Side-chain swaps in a nanobody against Bgt-4464-2

The target is Bgt-4464-2 from Blumeria graminis f. sp. tritici: MFQLGGMLKHWKDSIPISSRPLDLSSASTFVPELCRASQERIASSYQYYEALLAIHGRWRLCNPLRMTDEDMAHMSTSREICLNVARMVLHTSSEFRIATLLSDWSLTQIPICSLFIIFLETVDLETNGSKEDMLPYLSIAEGFYGRLSVLENEPYKSVLSLTRIIRQILNR

The starting nanobody, numbered sequentially like the target, is: EVQLQASGGGLVQAGGSLRLSCAASRSDFRLGLVGWYRQAPGKQRELVASILRIGITYYPDSVKGRFAISRDNAENTVYLQMNSLKPEDTAVYYCNTIIFGLTQFWGQGTQVTVSS

Modelled complex:
């Protein structure tokens, strides 16, 4: 698992620039670059982000009572990566053309999973996360699944119900 | 509920080969990052191969060059080709998948026994 991150970076760097996944930088540089990106680059970015979440999401599966100091440092790094990637996924979802997504339905699950990652961080008492910082991401997810539900009612109507529950929790 | 199904195990002589398969119980469930693990009696479960959705693979040194993981995303199936099997490869083999960094799904294991 630990070597997969380096191999993934090599894979990303091997892709021609016109289709290469968008790099994880600040939101102020990412969003303008995303708005100019081709659908090929957006799709490759999604695959890259999904792989990052798969590699680094393991920190949620760890038993903190059995972790070494090295494990705790890796967990903190992985948590930061997952949060940044989850935000990038939601920004990217607003630029995906629906026709592209319907050819690979697995890509339609990434934004709701990313929203849950952000939600869990927002409700974490230690972080004292701002509910206002999450609201734009929640709105993006609602718009994304709203568009999909017009074309195919299930399962996207059920996902919209989950976003409604999240909004209710945040308003308390 | 989604369950992974690991199959293809059996008894084989040392030097032989086996091919294991990992598939989801539901056709609408797409495998993510898949790992093959093994657990011998009295030992901890250990990773023997992994593959990302995009096809990038990893192997520990103990099996590198002997085991090959592959996937067919159209068939939603992951395979483990095990060659040059040794008695120390005897274990129950499991597959799991990690979906989008949120949750882990495991399958029932398949027994691989390598006789000397």

All structures and binding effects here are computed predictions, not measurements.

Problem: The binder's Asp28 grazes target Trp105, and its Phe100 rests against Glu50, Gln109, Ile110 and Cys113. What does p.Asp28Tyr+p.Phe100Arg do?

Solution: Predicted binding is far weaker, so the starting design remains the parent, the best so far. The mutant has no reliable pose. Arginine may suit the largely nonpolar site poorly, though either swap could be responsible.

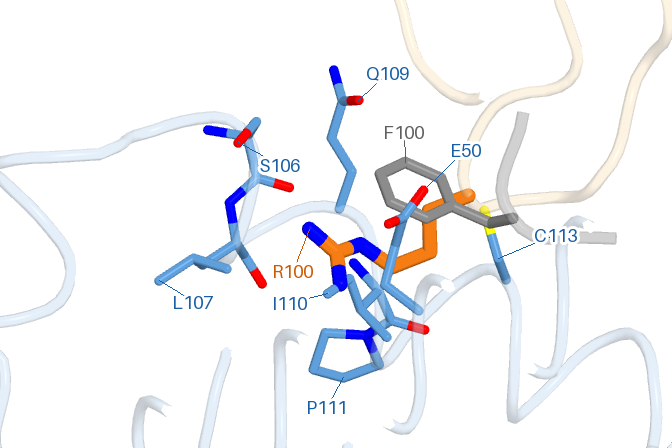
p.Phe100Arg overlaid on the parent's pose near target Glu50, Gln109, Ile110 and Cys113, with the old side chain gray, the new orange and target residues blue. Each close-up shows one of several predicted models, with close polar atoms joined by dashes; the text counts only contacts that most of the models share.

Problem: Binder Leu33 contacts target Met1 and Ala54, while Ser50 brushes Leu4. How does p.Leu33Tyr+p.Ser50Phe fare?

Solution: Predicted binding is essentially unchanged, and the parent stays. The pose shifts: Tyr33 meets target Glu50 and Ala54, while Phe50 only skims the surface. Contacts gained and lost elsewhere may cancel out.

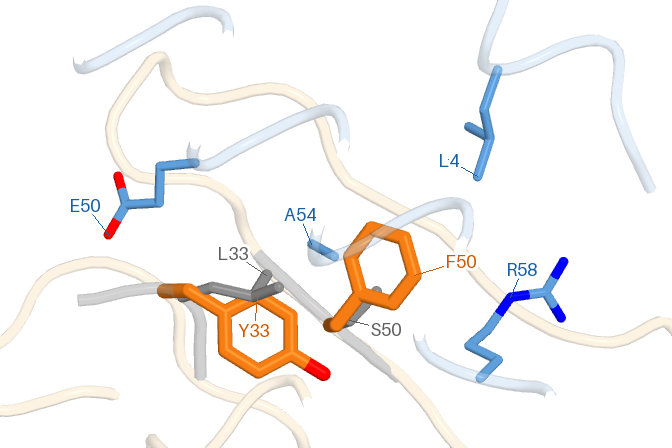
p.Leu33Tyr+p.Ser50Phe near target Leu4, Glu50, Ala54 and Arg58, with the parent overlaid on the new pose.

Problem: In the binder's CDR3 loop, Ile98 grazes target Ala54, and Gly101's backbone hydrogen-bonds to Leu53 and Arg60. What follows from p.Ile98Met+p.Gly101Val?

Solution: The modelled interface deteriorates sharply, and no dependable pose emerges. Such a close backbone approach may leave no room for valine.

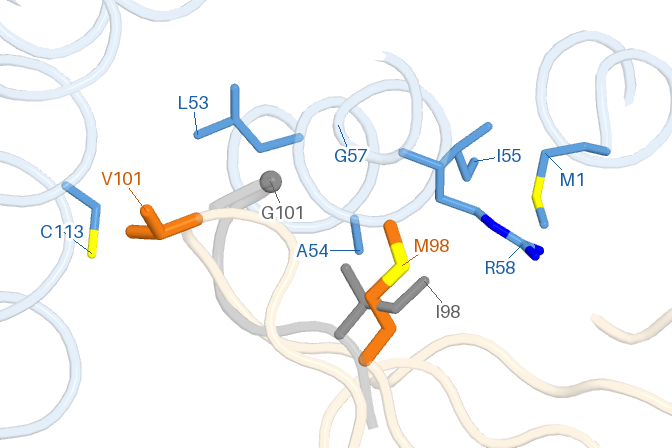
p.Ile98Met+p.Gly101Val near target Leu53, Ala54 and Arg58.

Problem: Binder Thr57 lightly touches target Leu4 and Met7, and Gln104 lies against Leu61. What about p.Thr57Met+p.Gln104Glu?

Solution: The modelled interface improves, making this mutant the parent. Glu104 keeps the Leu61 contact and adds a salt bridge to target Arg58. Met57 remains peripheral, so charge pairing is the likelier explanation, though neither swap is tested alone.

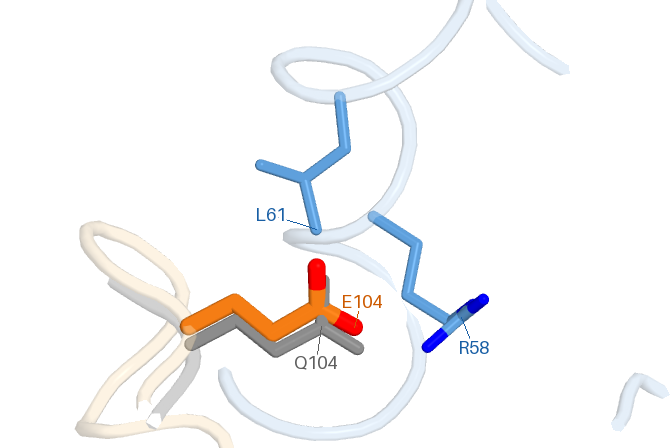
p.Gln104Glu beside target Arg58 and Leu61.

Problem: Binder Ile98 now leans on target Arg58. What happens with p.Ile98Ser?

Solution: This swap is predicted to boost binding greatly and is carried forward. Ser98 hardly reaches the target, but binder Asn96 gains a hydrogen bond to Arg58, Ile99 meets Cys113, and Phe100 trades Gln109 for Leu53. Removing bulk probably lets the loop settle better, even though Gly101 loses its bond to Leu53.

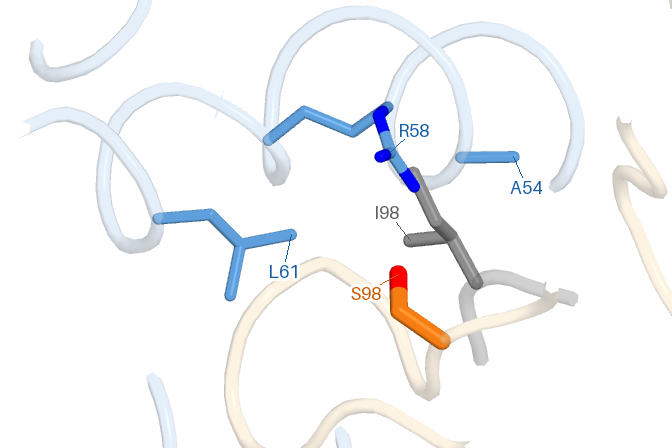
p.Ile98Ser near target Ala54, Arg58 and Leu61.

Problem: Binder Leu102 nestles against target Arg60, Cys113, Phe116 and Ile117. How does p.Leu102Ala compare?

Solution: Predicted binding is much weaker. Alanine only grazes target Arg60 and Leu61, and the binder's Asn96 and Ile99 lose their contacts. Leucine apparently fills a hydrophobic patch that a methyl group cannot reach.

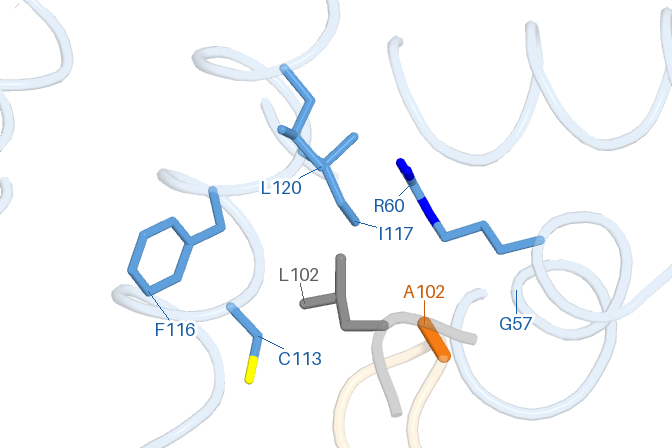
p.Leu102Ala near target Arg60, Cys113, Phe116 and Ile117.

Problem: Binder Leu52, in CDR2, covers target Ala51 and Ile55, while Glu104 pairs with Arg58 and touches Leu61. What does p.Leu52Ile+p.Glu104Ser do?

Solution: The pair is predicted to diminish binding greatly. Ile52 retains only Ile55, and Ser104 makes no lasting contact. Lost packing and lost charge pairing may both contribute.

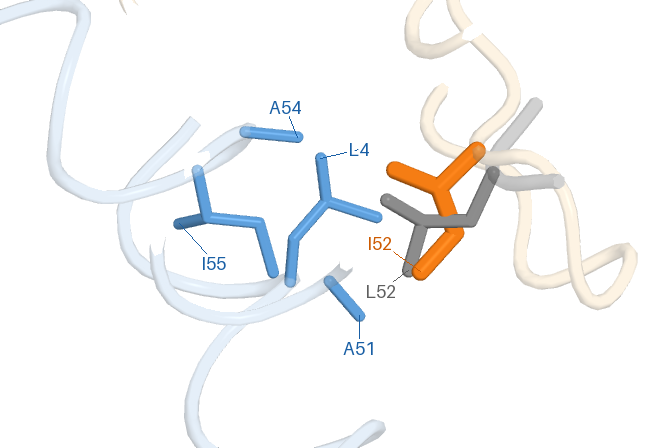
p.Leu52Ile near target Ala51 and Ile55.

Problem: Next to Leu52 and its Ala51 and Ile55 contacts, binder Arg53 forms a salt bridge with target Glu50. How does p.Leu52Met+p.Arg53Ser fare?

Solution: The modelled interface deteriorates. Met52 exchanges target Ala51 for Leu4, and Ser53 offers Glu50 only a hydrogen bond. Leucine's shape may fit better, or serine may be too small.

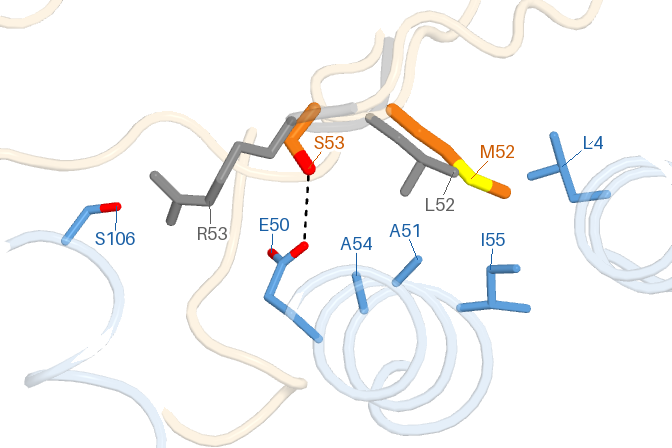
p.Leu52Met+p.Arg53Ser near target Leu4, Glu50, Ala51 and Ile55.

Problem: Binder Arg53 pairs with target Glu50, and Tyr58 lies on Gln3 and Leu4. What follows from p.Arg53His+p.Tyr58Thr?

Solution: Predicted binding holds roughly steady, and the parent is kept. His53 rests against target Glu50 and Ala51 and hydrogen-bonds to the Gln47 backbone, while Thr58 keeps Leu4. The salt bridge at position 53 seems replaceable.

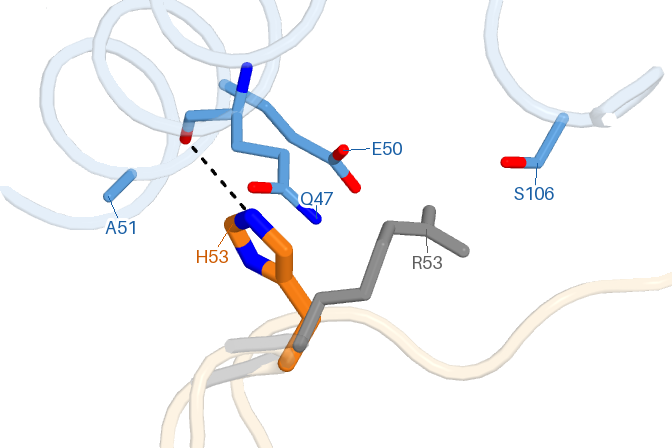
p.Arg53His near target Gln47, Glu50 and Ala51.

Problem: Binder Asn96 hydrogen-bonds to target Arg58, and Ile99 contacts Cys113. What about p.Asn96Asp+p.Ile99Val?

Solution: Predicted binding is far weaker. Asp96 forms a salt bridge with Arg58, but Val99 loses steady contact and binder Leu102 leaves target Arg60. The lost packing may matter, as may a second acid competing with binder Glu104 for the same arginine.

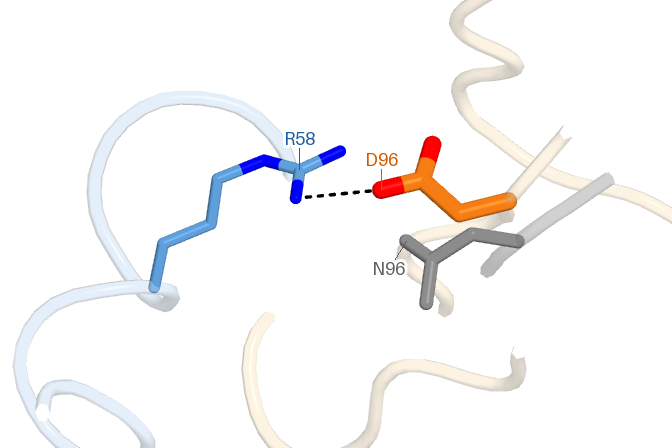
p.Asn96Asp beside target Arg58.

Problem: Binder Phe100 contacts target Glu50, Leu53, Ala54, Ile110, Cys113 and Ile117, while Gly101 skims the surface around Gly57. How does p.Phe100Leu+p.Gly101Phe compare?

Solution: The modelled interface deteriorates markedly. Leu100 reaches only target Gln109 and Cys113, while Phe101 takes over Leu53 and Ala54. Moving the ring seems to unseat the loop, as binder Ile99 and Leu102 both lose Cys113.

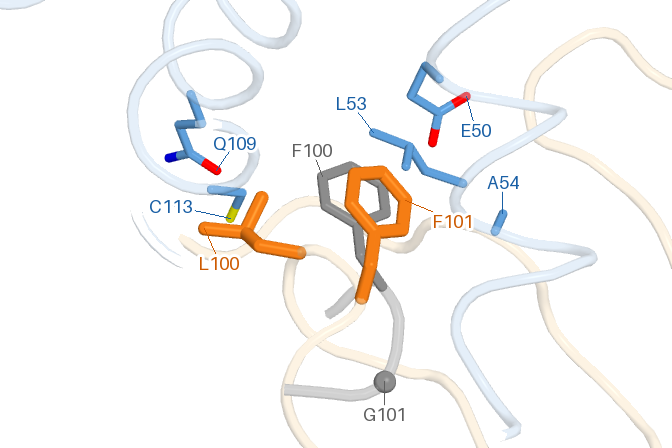
p.Phe100Leu+p.Gly101Phe near target Leu53, Ala54, Gln109 and Cys113, with the parent overlaid on the new pose.

Problem: Binder Leu52 spans target Ala51 and Ile55, and Glu104 reaches Arg58 and Leu61. What does p.Leu52Val+p.Glu104Asp do?

Solution: These swaps are predicted to diminish binding. Val52 loses Ala51, and Asp104 keeps Leu61 but not the salt bridge. Both side chains are probably too short.

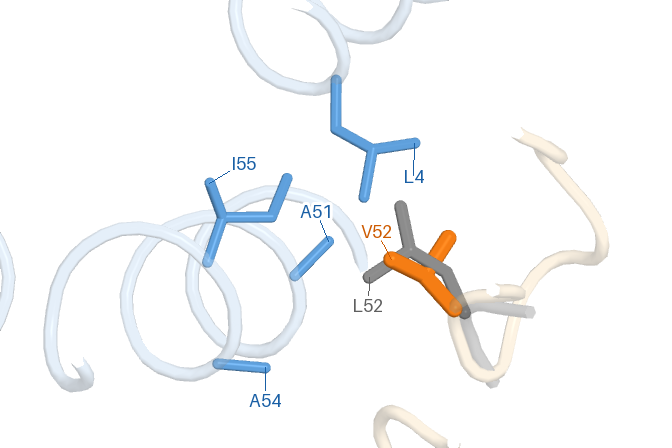
p.Leu52Val near target Ala51 and Ile55.

Problem: In CDR1, binder Arg30 brushes target Ser106 and Gln109, and Leu33 sits on Ala54. What happens with p.Arg30Asn+p.Leu33Arg?

Solution: Predicted binding is much weaker, with no trustworthy pose to inspect. Arg33 might bring an unwelcome charge to a nonpolar spot near target Arg58, but its effect cannot be separated from that of Asn30.

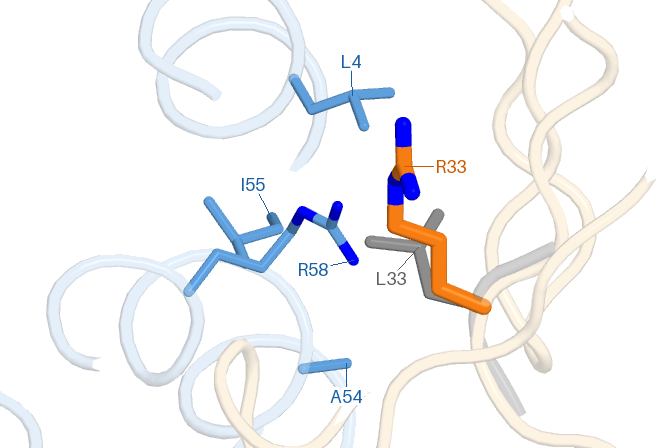
p.Leu33Arg overlaid on the parent's pose near target Leu4, Ala54, Ile55 and Arg58.

Problem: Binder Phe29 has no lasting target contact, and Arg30 only grazes Ser106 and Gln109. How does p.Phe29Thr+p.Arg30Tyr fare?

Solution: Predicted binding is stronger, and this mutant becomes the parent. Tyr30 lies against target Glu50, Gln109 and Ile110, hydrogen-bonding to Glu50 and, through its backbone, to Gln109. Binder Arg53 moves its salt bridge to target Asp104. Tyrosine's ring and hydroxyl plausibly suit this mixed surface, though the lightly touching Thr29 may also help.

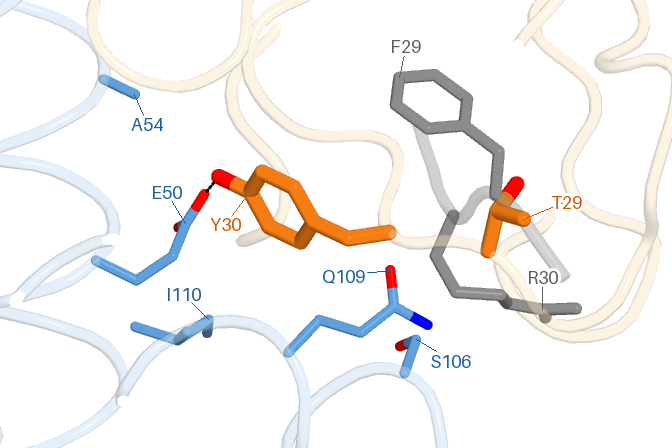
p.Phe29Thr+p.Arg30Tyr near target Glu50, Ser106, Gln109 and Ile110.

Problem: Binder Tyr30 engages target Glu50, Gln109 and Ile110, while Phe100 contacts Leu53, Ala54, Ile110, Cys113 and Ile117. What follows from p.Tyr30Arg+p.Phe100Pro?

Solution: The modelled interface deteriorates severely. Arg30 turns to target Trp105 and Ser106, Pro100 keeps only Leu53, and binder Arg53 loses its salt bridge. Removing both aromatic rings probably leaves much of the site uncovered.

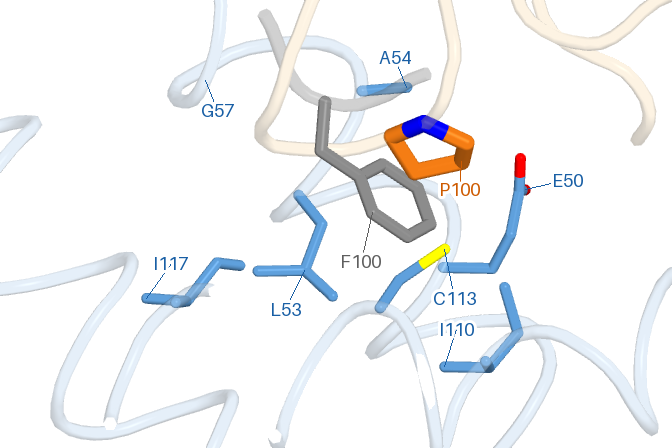
p.Phe100Pro near target Leu53, Ala54, Ile110, Cys113 and Ile117.

The best design carries p.Phe29Thr+p.Arg30Tyr+p.Thr57Met+p.Ile98Ser+p.Gln104Glu. Its interface is confidently modelled, and its predicted binding is far stronger than at the start.

Its sequence is: EVQLQASGGGLVQAGGSLRLSCAASRSDTYLGLVGWYRQAPGKQRELVASILRIGIMYYPDSVKGRFAISRDNAENTVYLQMNSLKPEDTAVYYCNTSIFGLTEFWGQGTQVTVSS

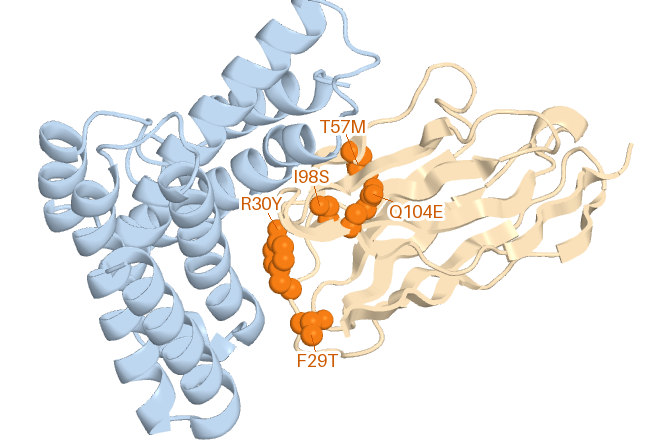
The final complex, with the target pale blue, the binder pale orange and side chains that differ from the start as orange spheres.

The predictions favor a binder that covers the target's hydrophobic helical surface with Phe100 and Leu102, supported by Ile99, with glycine at 101 and a small residue at 98. In CDR2, they favor Leu52 against target Ala51 and Ile55. Binder Ile54 and Ile56 cover target Trp11 but are untested, while positions 53 and 58 tolerate some change. At the polar edges, the preferred binder residues are Tyr30 for target Glu50 and Gln109, and neutral Asn96 and long, acidic Glu104 for target Arg58.

The predictions argue against shortening the hydrophobic anchors or Glu104, adding bulk at 101, and placing arginine at 33 or 100. Only positions 98 and 102 are tested singly, so the other preferences are inferred from paired swaps.